# Shaping a helical minibinder against a bacterial nuclease-like protein

The target is a bacterial Phage-Barnase-EndoU-ColicinE5/D-RelE like nuclease 2 domain-containing protein, possibly just one domain of it. Its site combines hydrophobic and polar strand residues with neighbouring helices and loops, several of them carrying positive charges.

Target sequence: MDTVISVDGVPIRLTEERWFHIVENLDDMAGHYDDVLETVADPDLVLPGYRGSLIAVRNYGRKRYLFAIYRQVSCDDGFVITAYFDSKINRKRAIWKKT

Starting binder, 88 residues: DEEDEEEVKKFKKFIRAFLKAIKEYAKEDEEEDEIIMEAFFHQFRRYLDDLSKKVLIKILKILSNLSSEYKEAVKYLMKLVRDRIEDQ

Backbone model:
């Protein structure tokens, strides 16, 4: 299990069980464990998600954006829900942007 | 017109399958539900990218009239559709 600090200063956990489920359901995520952690810790922007989740987004070039969906359960705890690559991003809806 | 109606028919099939899937997973581990839901939302956003504004408005009306116990999920789908309409 690894933990990174979100843009809000919250520790976000990525568990082995969660990582296994991500890779099992999304073949193109295999080998990107550290990229998911990097995306949560140092995104280009954060979007609002479903039921108060957060979507950290980081540009990995060649029109590949890594989306890491996470939840902050308190100021001291959070976890990664899932992650995936997409070629499109809605910057207008960002609630946080890197400057 | 006929292309618009075909897209609406595809959407109706898609949303029925989605609601059935949510119902099957509602009693499962909440962690699994979140993974499946986020995969669906990702797929749904991609689906919306190729639709005309006229079709998107029709889809929004269908979603707003759904009778479903999964109202929070339906409301989020409506938000995704509204966002896409505004981006056109």
């Amino acid at each position: 299990m690894d933990t990174v600090i979100s843009v809000d200063g919250v520790p976000i956990r990525l568990t082995e069980e969660r990582w296994f489920h991500i890779v099992e359901n999304l073949d193109d995520m295999a080998g990107h464990y550290d990229d998911v952690l990097e995306t949560v810790a140092d995104p280009d922007l954060v979007l609002p998600g479903y039921r108060g989740s957060l979507i950290a987004v980081r540009n990995y070039g060649r029109k590949r954006y890594l989306f890491a969906i996470y939840r902050q359960v308190s100021c001291d705890d959070g976890f990664v829900i899932t992650a995936y690559f997409d070629s499109k991003i809605n910057r207008k809806r960002a609630i946080w942007k890197k400057t | 017109d006929e292309e618009d109606e075909e897209e609406v028919k595809k959407f109706k099939k898609f949303i029925r399958a989605f609601l059935k899937a949510i119902k099957e997973y509602a009693k499962e581990d909440e962690e699994e539900d979140e993974i499946i839901m986020e995969a669906f939302f990702h797929q749904f956003r991609r689906y919306l990218d190729d639709l005309s504004k006229k079709v998107l408005i029709k889809i929004l009306k269908i979603l707003s009239n759904l009778s479903s116990e999964y109202k929070e999920a339906v409301k989020y789908l409506m938000k995704l559709v509204r966002d896409r309409i505004e981006d056109q």

Binder helix 2 initially runs from target R18 and H21, across I69 and T82, to D86 and K88. Helix 4 meets target Y50 and R51 and the stretch around R93. All structures and binding effects here are computed, and would need testing by experiment.

Each mutant is built on, and compared with, the working design, meaning the best so far. Mutations are always in the binder.

## 1. E31->D + Y76->F + D87->L

For this binder, the combination is predicted to be binding-neutral, so the starting sequence stays. The shorter D31 loses the salt bridge to target R18, while F76 still lies against target G49 and Y50. L87 trades polar links to target N90, K92 and R93 for packing against I89. Gains and losses may cancel.

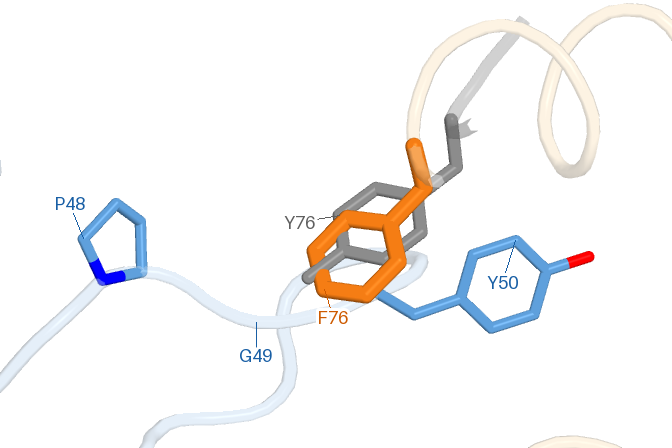
Y76->F, with the old side chain gray, the new one orange, and target P48, G49 and Y50 blue. Each close-up shows one of several predicted models, with close polar atoms joined by dashes; the text follows the consensus of the predictions, so the two can differ.

## 2. E38->L + H42->M + D83->Y

These mutations weaken predicted binding and are dropped. Originally E38 rests on target I69 and T82, H42 hydrogen-bonds to target D86, and D83 pairs with target R93. Losing those polar partnerships may be the cost, but the mutant cannot be placed reliably enough to tell.

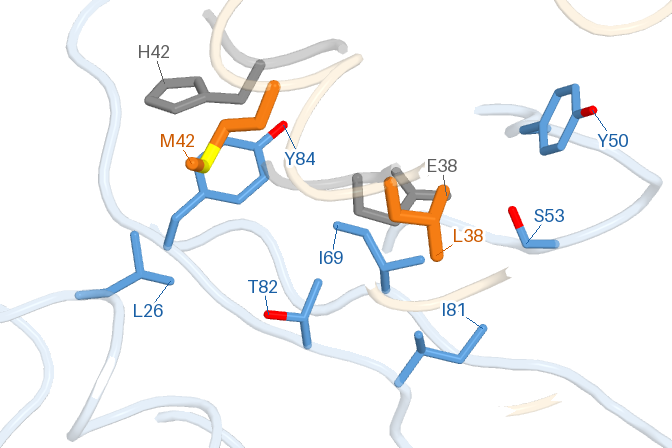
E38->L + H42->M near target L26, I69, T82 and Y84.

## 3. E32->Y + D87->N

The sequence containing this pair is expected to bind more loosely. E32 normally hydrogen-bonds to target H21, and D87 forms salt bridges with target K92 and R93, which a neutral amide cannot reproduce. The mutant's position is uncertain, leaving its new contacts unknown.

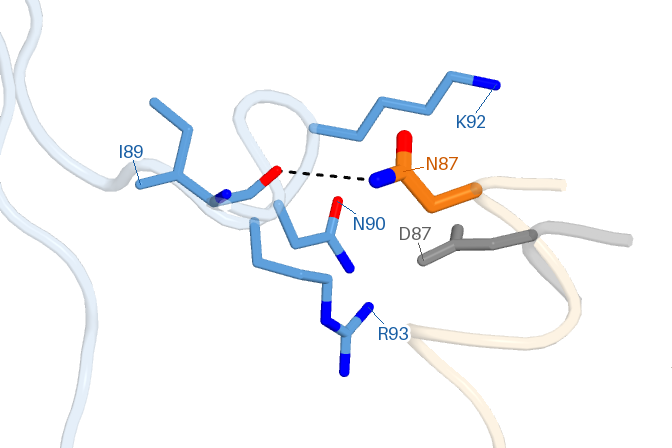
D87->N beside target I89, N90, K92 and R93.

## 4. Y76->H + D83->E

What this pair produces is weaker computed binding. Histidine offers a smaller, more polar ring where Y76 covers target G49 and Y50, and glutamate lengthens the acid paired with target R93. Either could disturb the fit, but there is no dependable model of the complex.

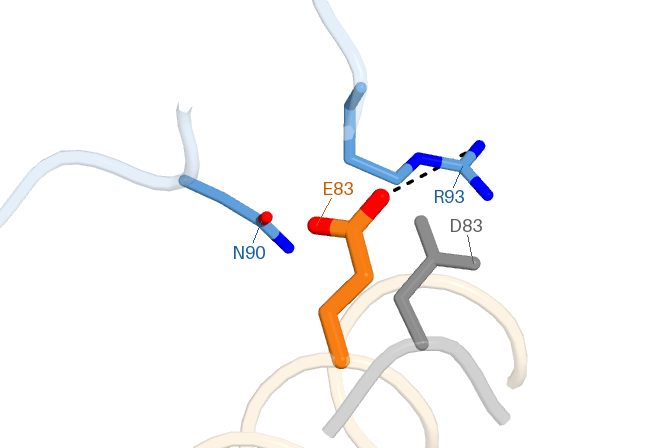
D83->E with target N90 and R93.

## 5. I35->F

For the I35->F mutant, predicted binding strength grows. Isoleucine leans on target R18, whereas phenylalanine reaches target H21, I22, N25 and T82. The larger ring probably fills space between the target's helix and strand. As a lone mutation it earns the credit, and it enters the working design.

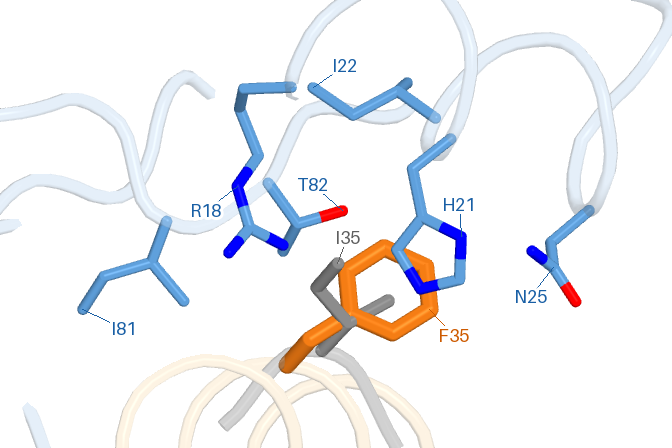
I35->F among target R18, H21, I22, N25 and T82.

## 6. R84->Y

For this binder, R84->Y is modelled as binding-neutral and is not kept. It removes a positive charge near target K88, but the tyrosine finds no lasting partner. Nearby, binder E86 and D87 gain salt bridges to target R93 while binder K79 loses its contact there, with no evident net benefit.

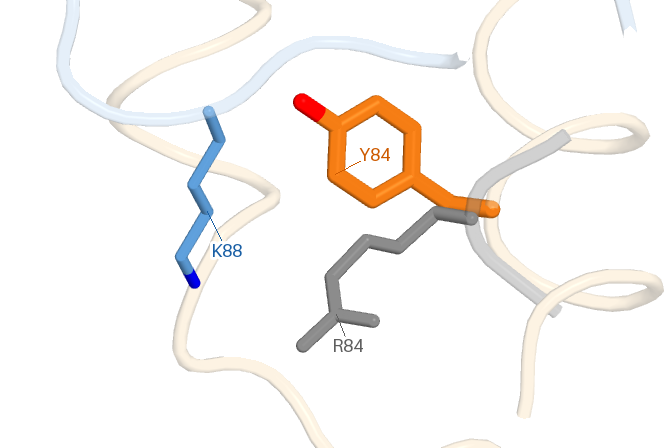
R84->Y beside target K88.

## 7. E38->Y + D49->W

These mutations leave predicted binding about as it is, and the working design stands. Y38 keeps target I69 and T82, exchanges I81 for Y50, and hydrogen-bonds to target S53 and the Y50 backbone. W49 still meets target K88, without an acid's repulsion from target D86. The contacts look attractive and do not explain the absence of a gain.

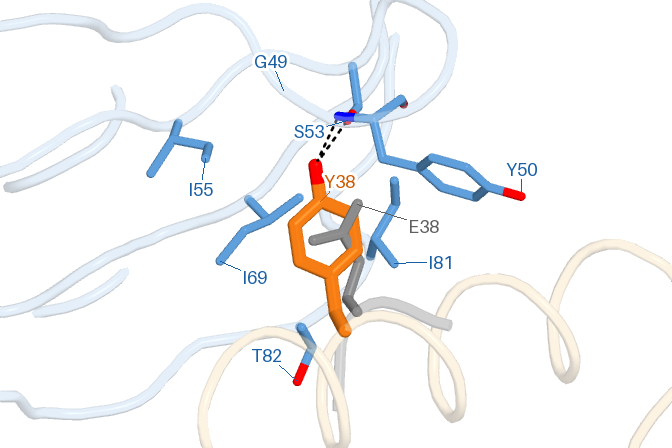
E38->Y among target Y50, S53, I69 and T82.

## 8. E34->P + E38->Q + R84->A

The sequence containing these mutations is predicted to bind more loosely. P34 gives up the salt bridge to target R71 and packing against I81. Q38 keeps its neighbours, and A84 has no persistent contact. The binder shifts, its D33 taking over target R71, while binder E31 and E32 lose their polar links. Proline may distort helix 2, though its effect is not isolated.

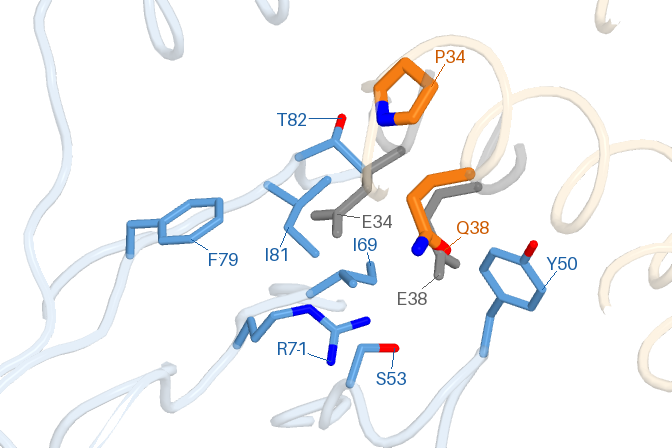
E34->P + E38->Q near target I69, R71, I81 and T82.

## 9. F41->I + Y76->R

What this pair produces is far weaker predicted binding, with no reliable placement on the target. In the working design, both F41 and Y76 press against target Y50. Replacing them with a smaller branched chain and a cation probably dismantles that aromatic cluster, and also puts positive charge near target R51.

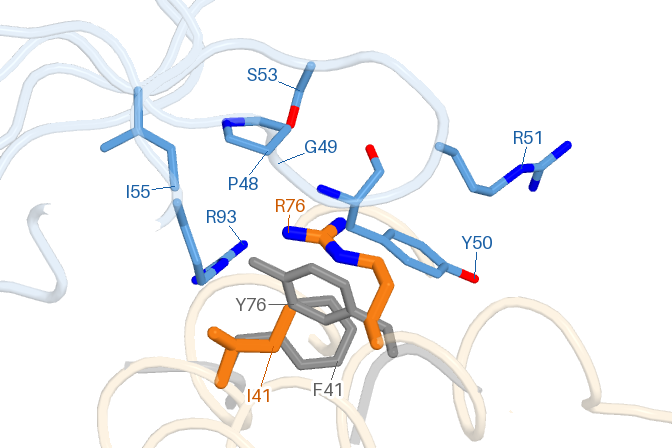
F41->I + Y76->R, overlaid on the earlier design's pose, with target G49, Y50 and R51.

## 10. E38->N + K79->M

For this mutant, computed binding strength grows, and both mutations join the working design. N38 touches only target T82, where glutamate also reached I69 and I81, but it removes a charge from a largely hydrophobic patch. M79 preserves packing against target R93 without lysine's like charge. Easier burial, reduced repulsion or both could account for the gain.

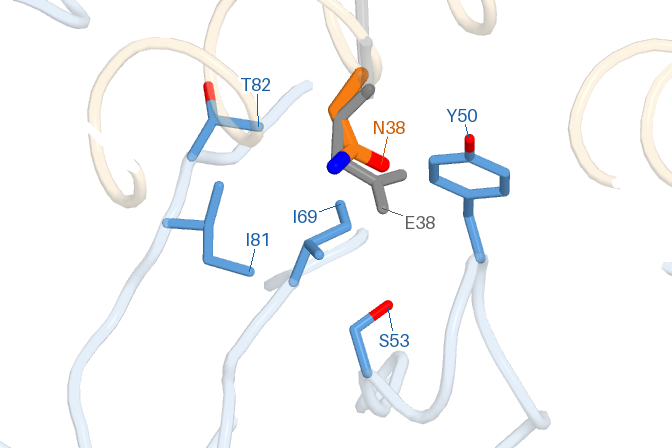
E38->N near target I69, I81 and T82.

## 11. R45->Y + A73->G

For this binder, the pair is predicted to hinder binding. R45 lies on target F67, pairs with D86 and hydrogen-bonds to the K88 backbone, whereas tyrosine merely grazes the latter two. G73 loses most of alanine's contact with target Y50, and glycine also tends to loosen helices. Either loss could matter.

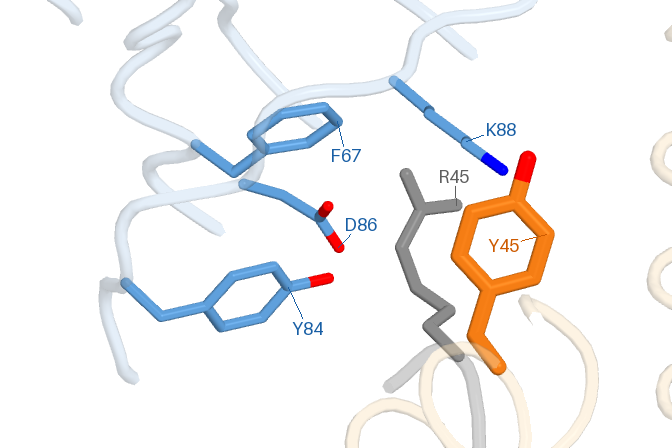
R45->Y with target F67, Y84, D86 and K88.

## 12. F35->N

F35->N greatly weakens modelled binding. The ring's packing against target H21, I22, N25 and T82 gives way to glancing contacts with R18, I81 and T82, and binder E32 loses its hydrogen bond to target H21. Together with mutant 5, this argues that the pocket wants a bulky, largely nonpolar occupant.

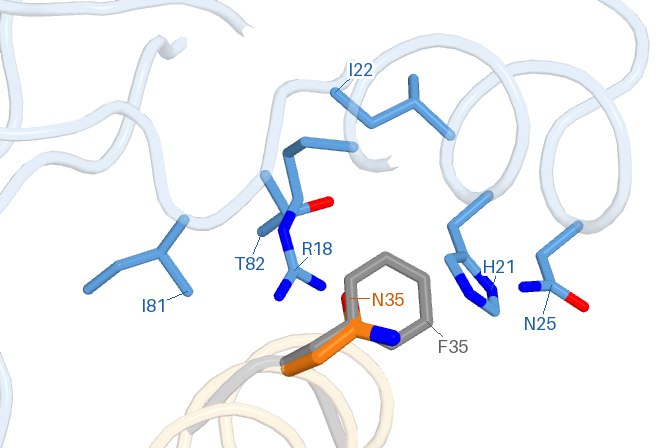
F35->N among target H21, I22, N25 and T82.

## 13. E31->W

The sequence containing E31->W is expected to bind more loosely. Tryptophan retains contact with target F79 and lies against R18, but cannot form glutamate's salt bridge. Farther away, binder R84 and E86 lose contacts with target K88 and N90, respectively. The missing bridge may be only part of the explanation, since mutant 1 loses it without a net penalty.

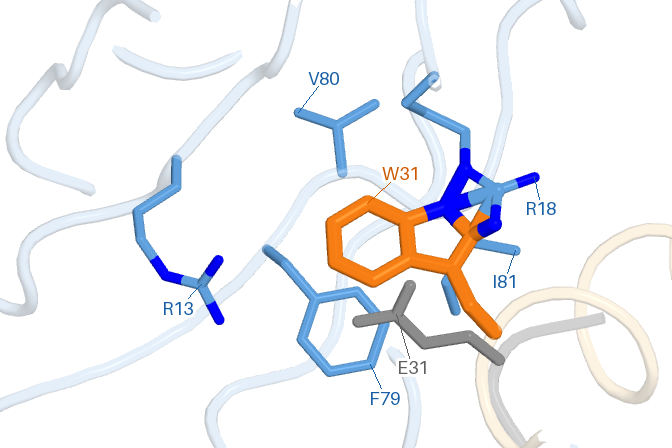
E31->W beside target R18 and F79.

## 14. E32->Y + N38->M

What these mutations produce is far weaker computed binding. Y32 abandons the hydrogen bond and packing with target H21. M38 actually broadens its contacts, adding target Y50, I69 and I81 to T82. Mutant 3 also carries E32->Y and also suffers, which makes it the likelier culprit, although it is never tested alone.

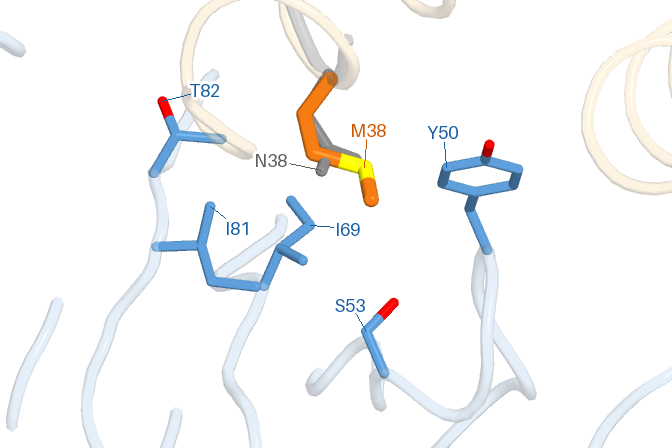
N38->M among target Y50, I69, I81 and T82.

## 15. R82->E + R84->Y

For this mutant, predicted binding strength grows, and it becomes the working design. R82 had no regular partner, whereas E82 forms a salt bridge with target R93. Y84 rests against target K88 without arginine's repulsion, and binder H42 gains contact with target L26. R84->Y alone was neutral in mutant 6, pointing toward R82->E or the combination, though the background has since changed.

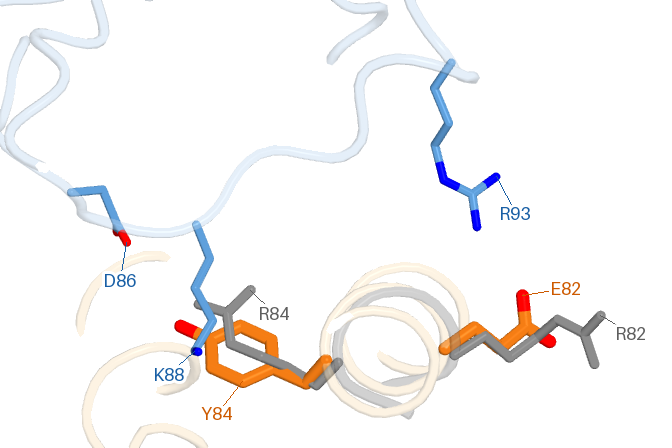
R82->E + R84->Y with target D86, K88 and R93.

## 16. E34->D + Y76->F

For this binder, the pair is computed to be binding-neutral and is not adopted. D34 still pairs with target R71 and touches I81, while F76 still covers target G49 and Y50. Apparently the acid can be shortened and the tyrosine hydroxyl spared.

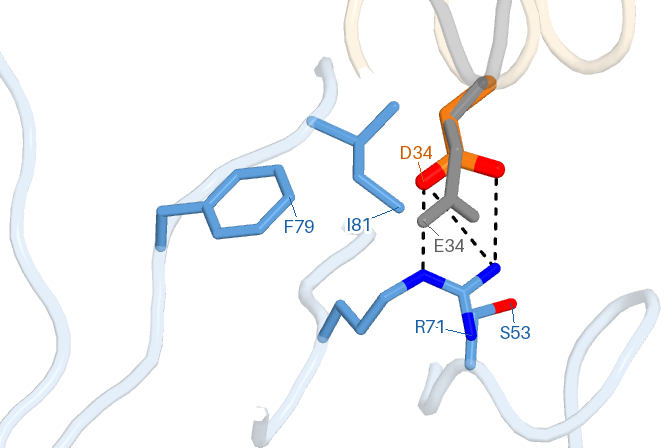
E34->D near target R71, F79 and I81.

## 17. F35->Y + M79->Q

These mutations leave expected binding essentially unchanged, so neither is carried forward. Y35 occupies the same pocket, losing target I22 but hydrogen-bonding to N25. Q79 lies against target R93 as methionine does. Binder E31 loses its bridge to target R18, again without a net cost. An aromatic ring at 35 and an uncharged chain at 79 seem sufficient.

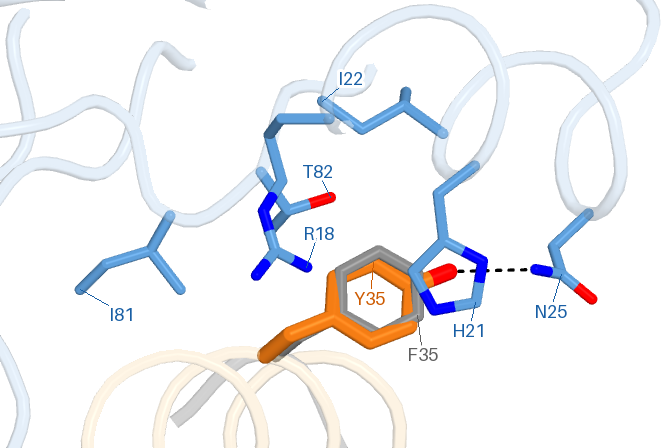
F35->Y among target H21, I22, N25 and T82.

## 18. R46->Y + E72->Q

The sequence containing this pair is modelled as binding more loosely. Y46 forfeits the salt bridge to target D86 and only brushes F85. Q72 stays against target R51 but loses the charge pairing, along with its contact to target Y50. Lost electrostatic attraction is a plausible cause, at either position or both.

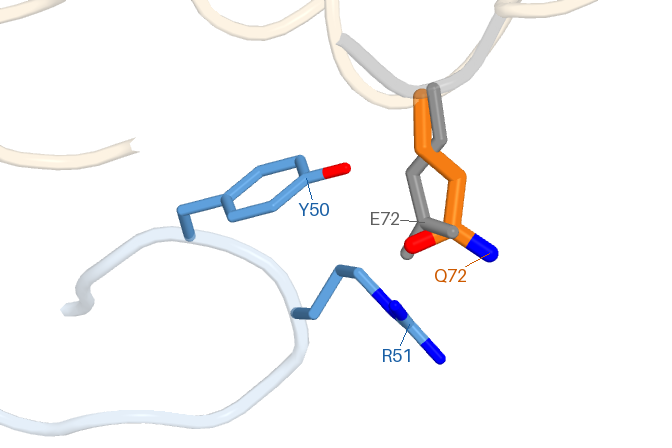
E72->Q beside target Y50 and R51.

## 19. I57->K + K58->R + D87->L

What this combination produces is tighter predicted binding, and it is kept. Binder positions 57 and 58, in helix 3, make no sustained target contact before or after. L87 replaces a salt bridge to target K88 with packing against K88 and I89, while binder D49 picks up that bridge. This exchange may help, but D87->L also appears in neutral mutant 1, and the helix 3 mutations could contribute indirectly.

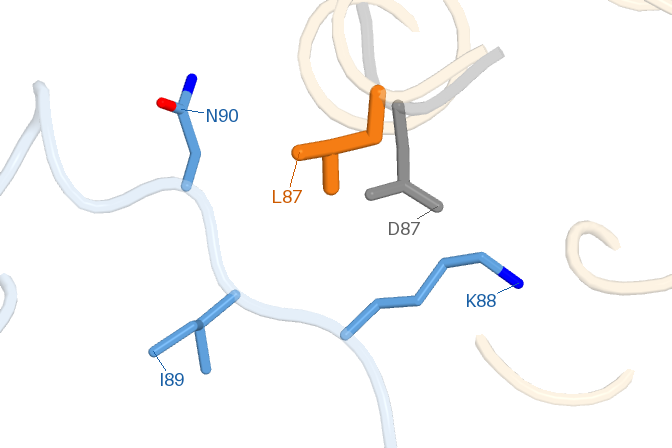
D87->L with target K88, I89 and N90.

## What this target wants from a binder

The best design is mutant 19, predicted to bind far better than the start, with a confidently modelled interface. It carries I35->F + E38->N + I57->K + K58->R + K79->M + R82->E + R84->Y + D87->L.

Final sequence: DEEDEEEVKKFKKFIRAFLKAIKEYAKEDEEEDEFIMNAFFHQFRRYLDDLSKKVLKRILKILSNLSSEYKEAVKYLMMLVEDYIELQ

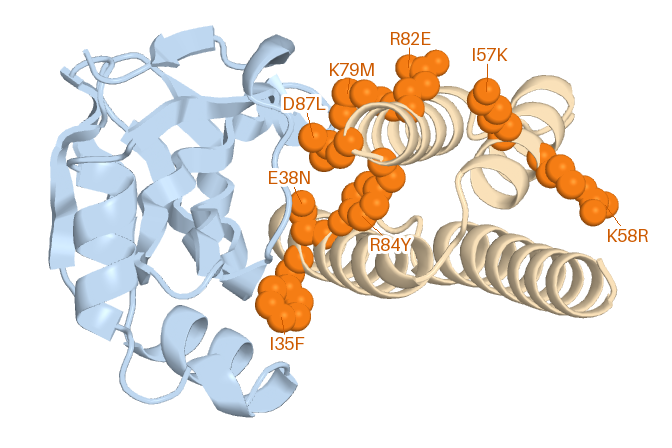
The final complex, with the target pale blue, the binder pale orange, and side chains that differ from the start as orange spheres.

The predictions most clearly favor an aromatic ring at binder position 35, between target H21 and T82. Mostly from combined mutations, they also favor rings at 41 and 76 and alanine at 73 around target Y50. Asparagine suits position 38, where mutants with more contacts show no advantage.

Around this core, they favor keeping binder E32 on target H21, an acid at 34 facing target R71, arginines at 45 and 46 near target D86, and E72 opposite target R51. Along helix 4, the target's basic stretch from K88 to R93 appears best met by acids at 82, 83 and 86 and uncharged packing residues at 79, 84 and 87.

They disfavor a small polar residue at 35 and tryptophan at 31. Less directly, they argue against tyrosine at 32, proline or glycine in the contacting helices, and positive charges facing the target's own.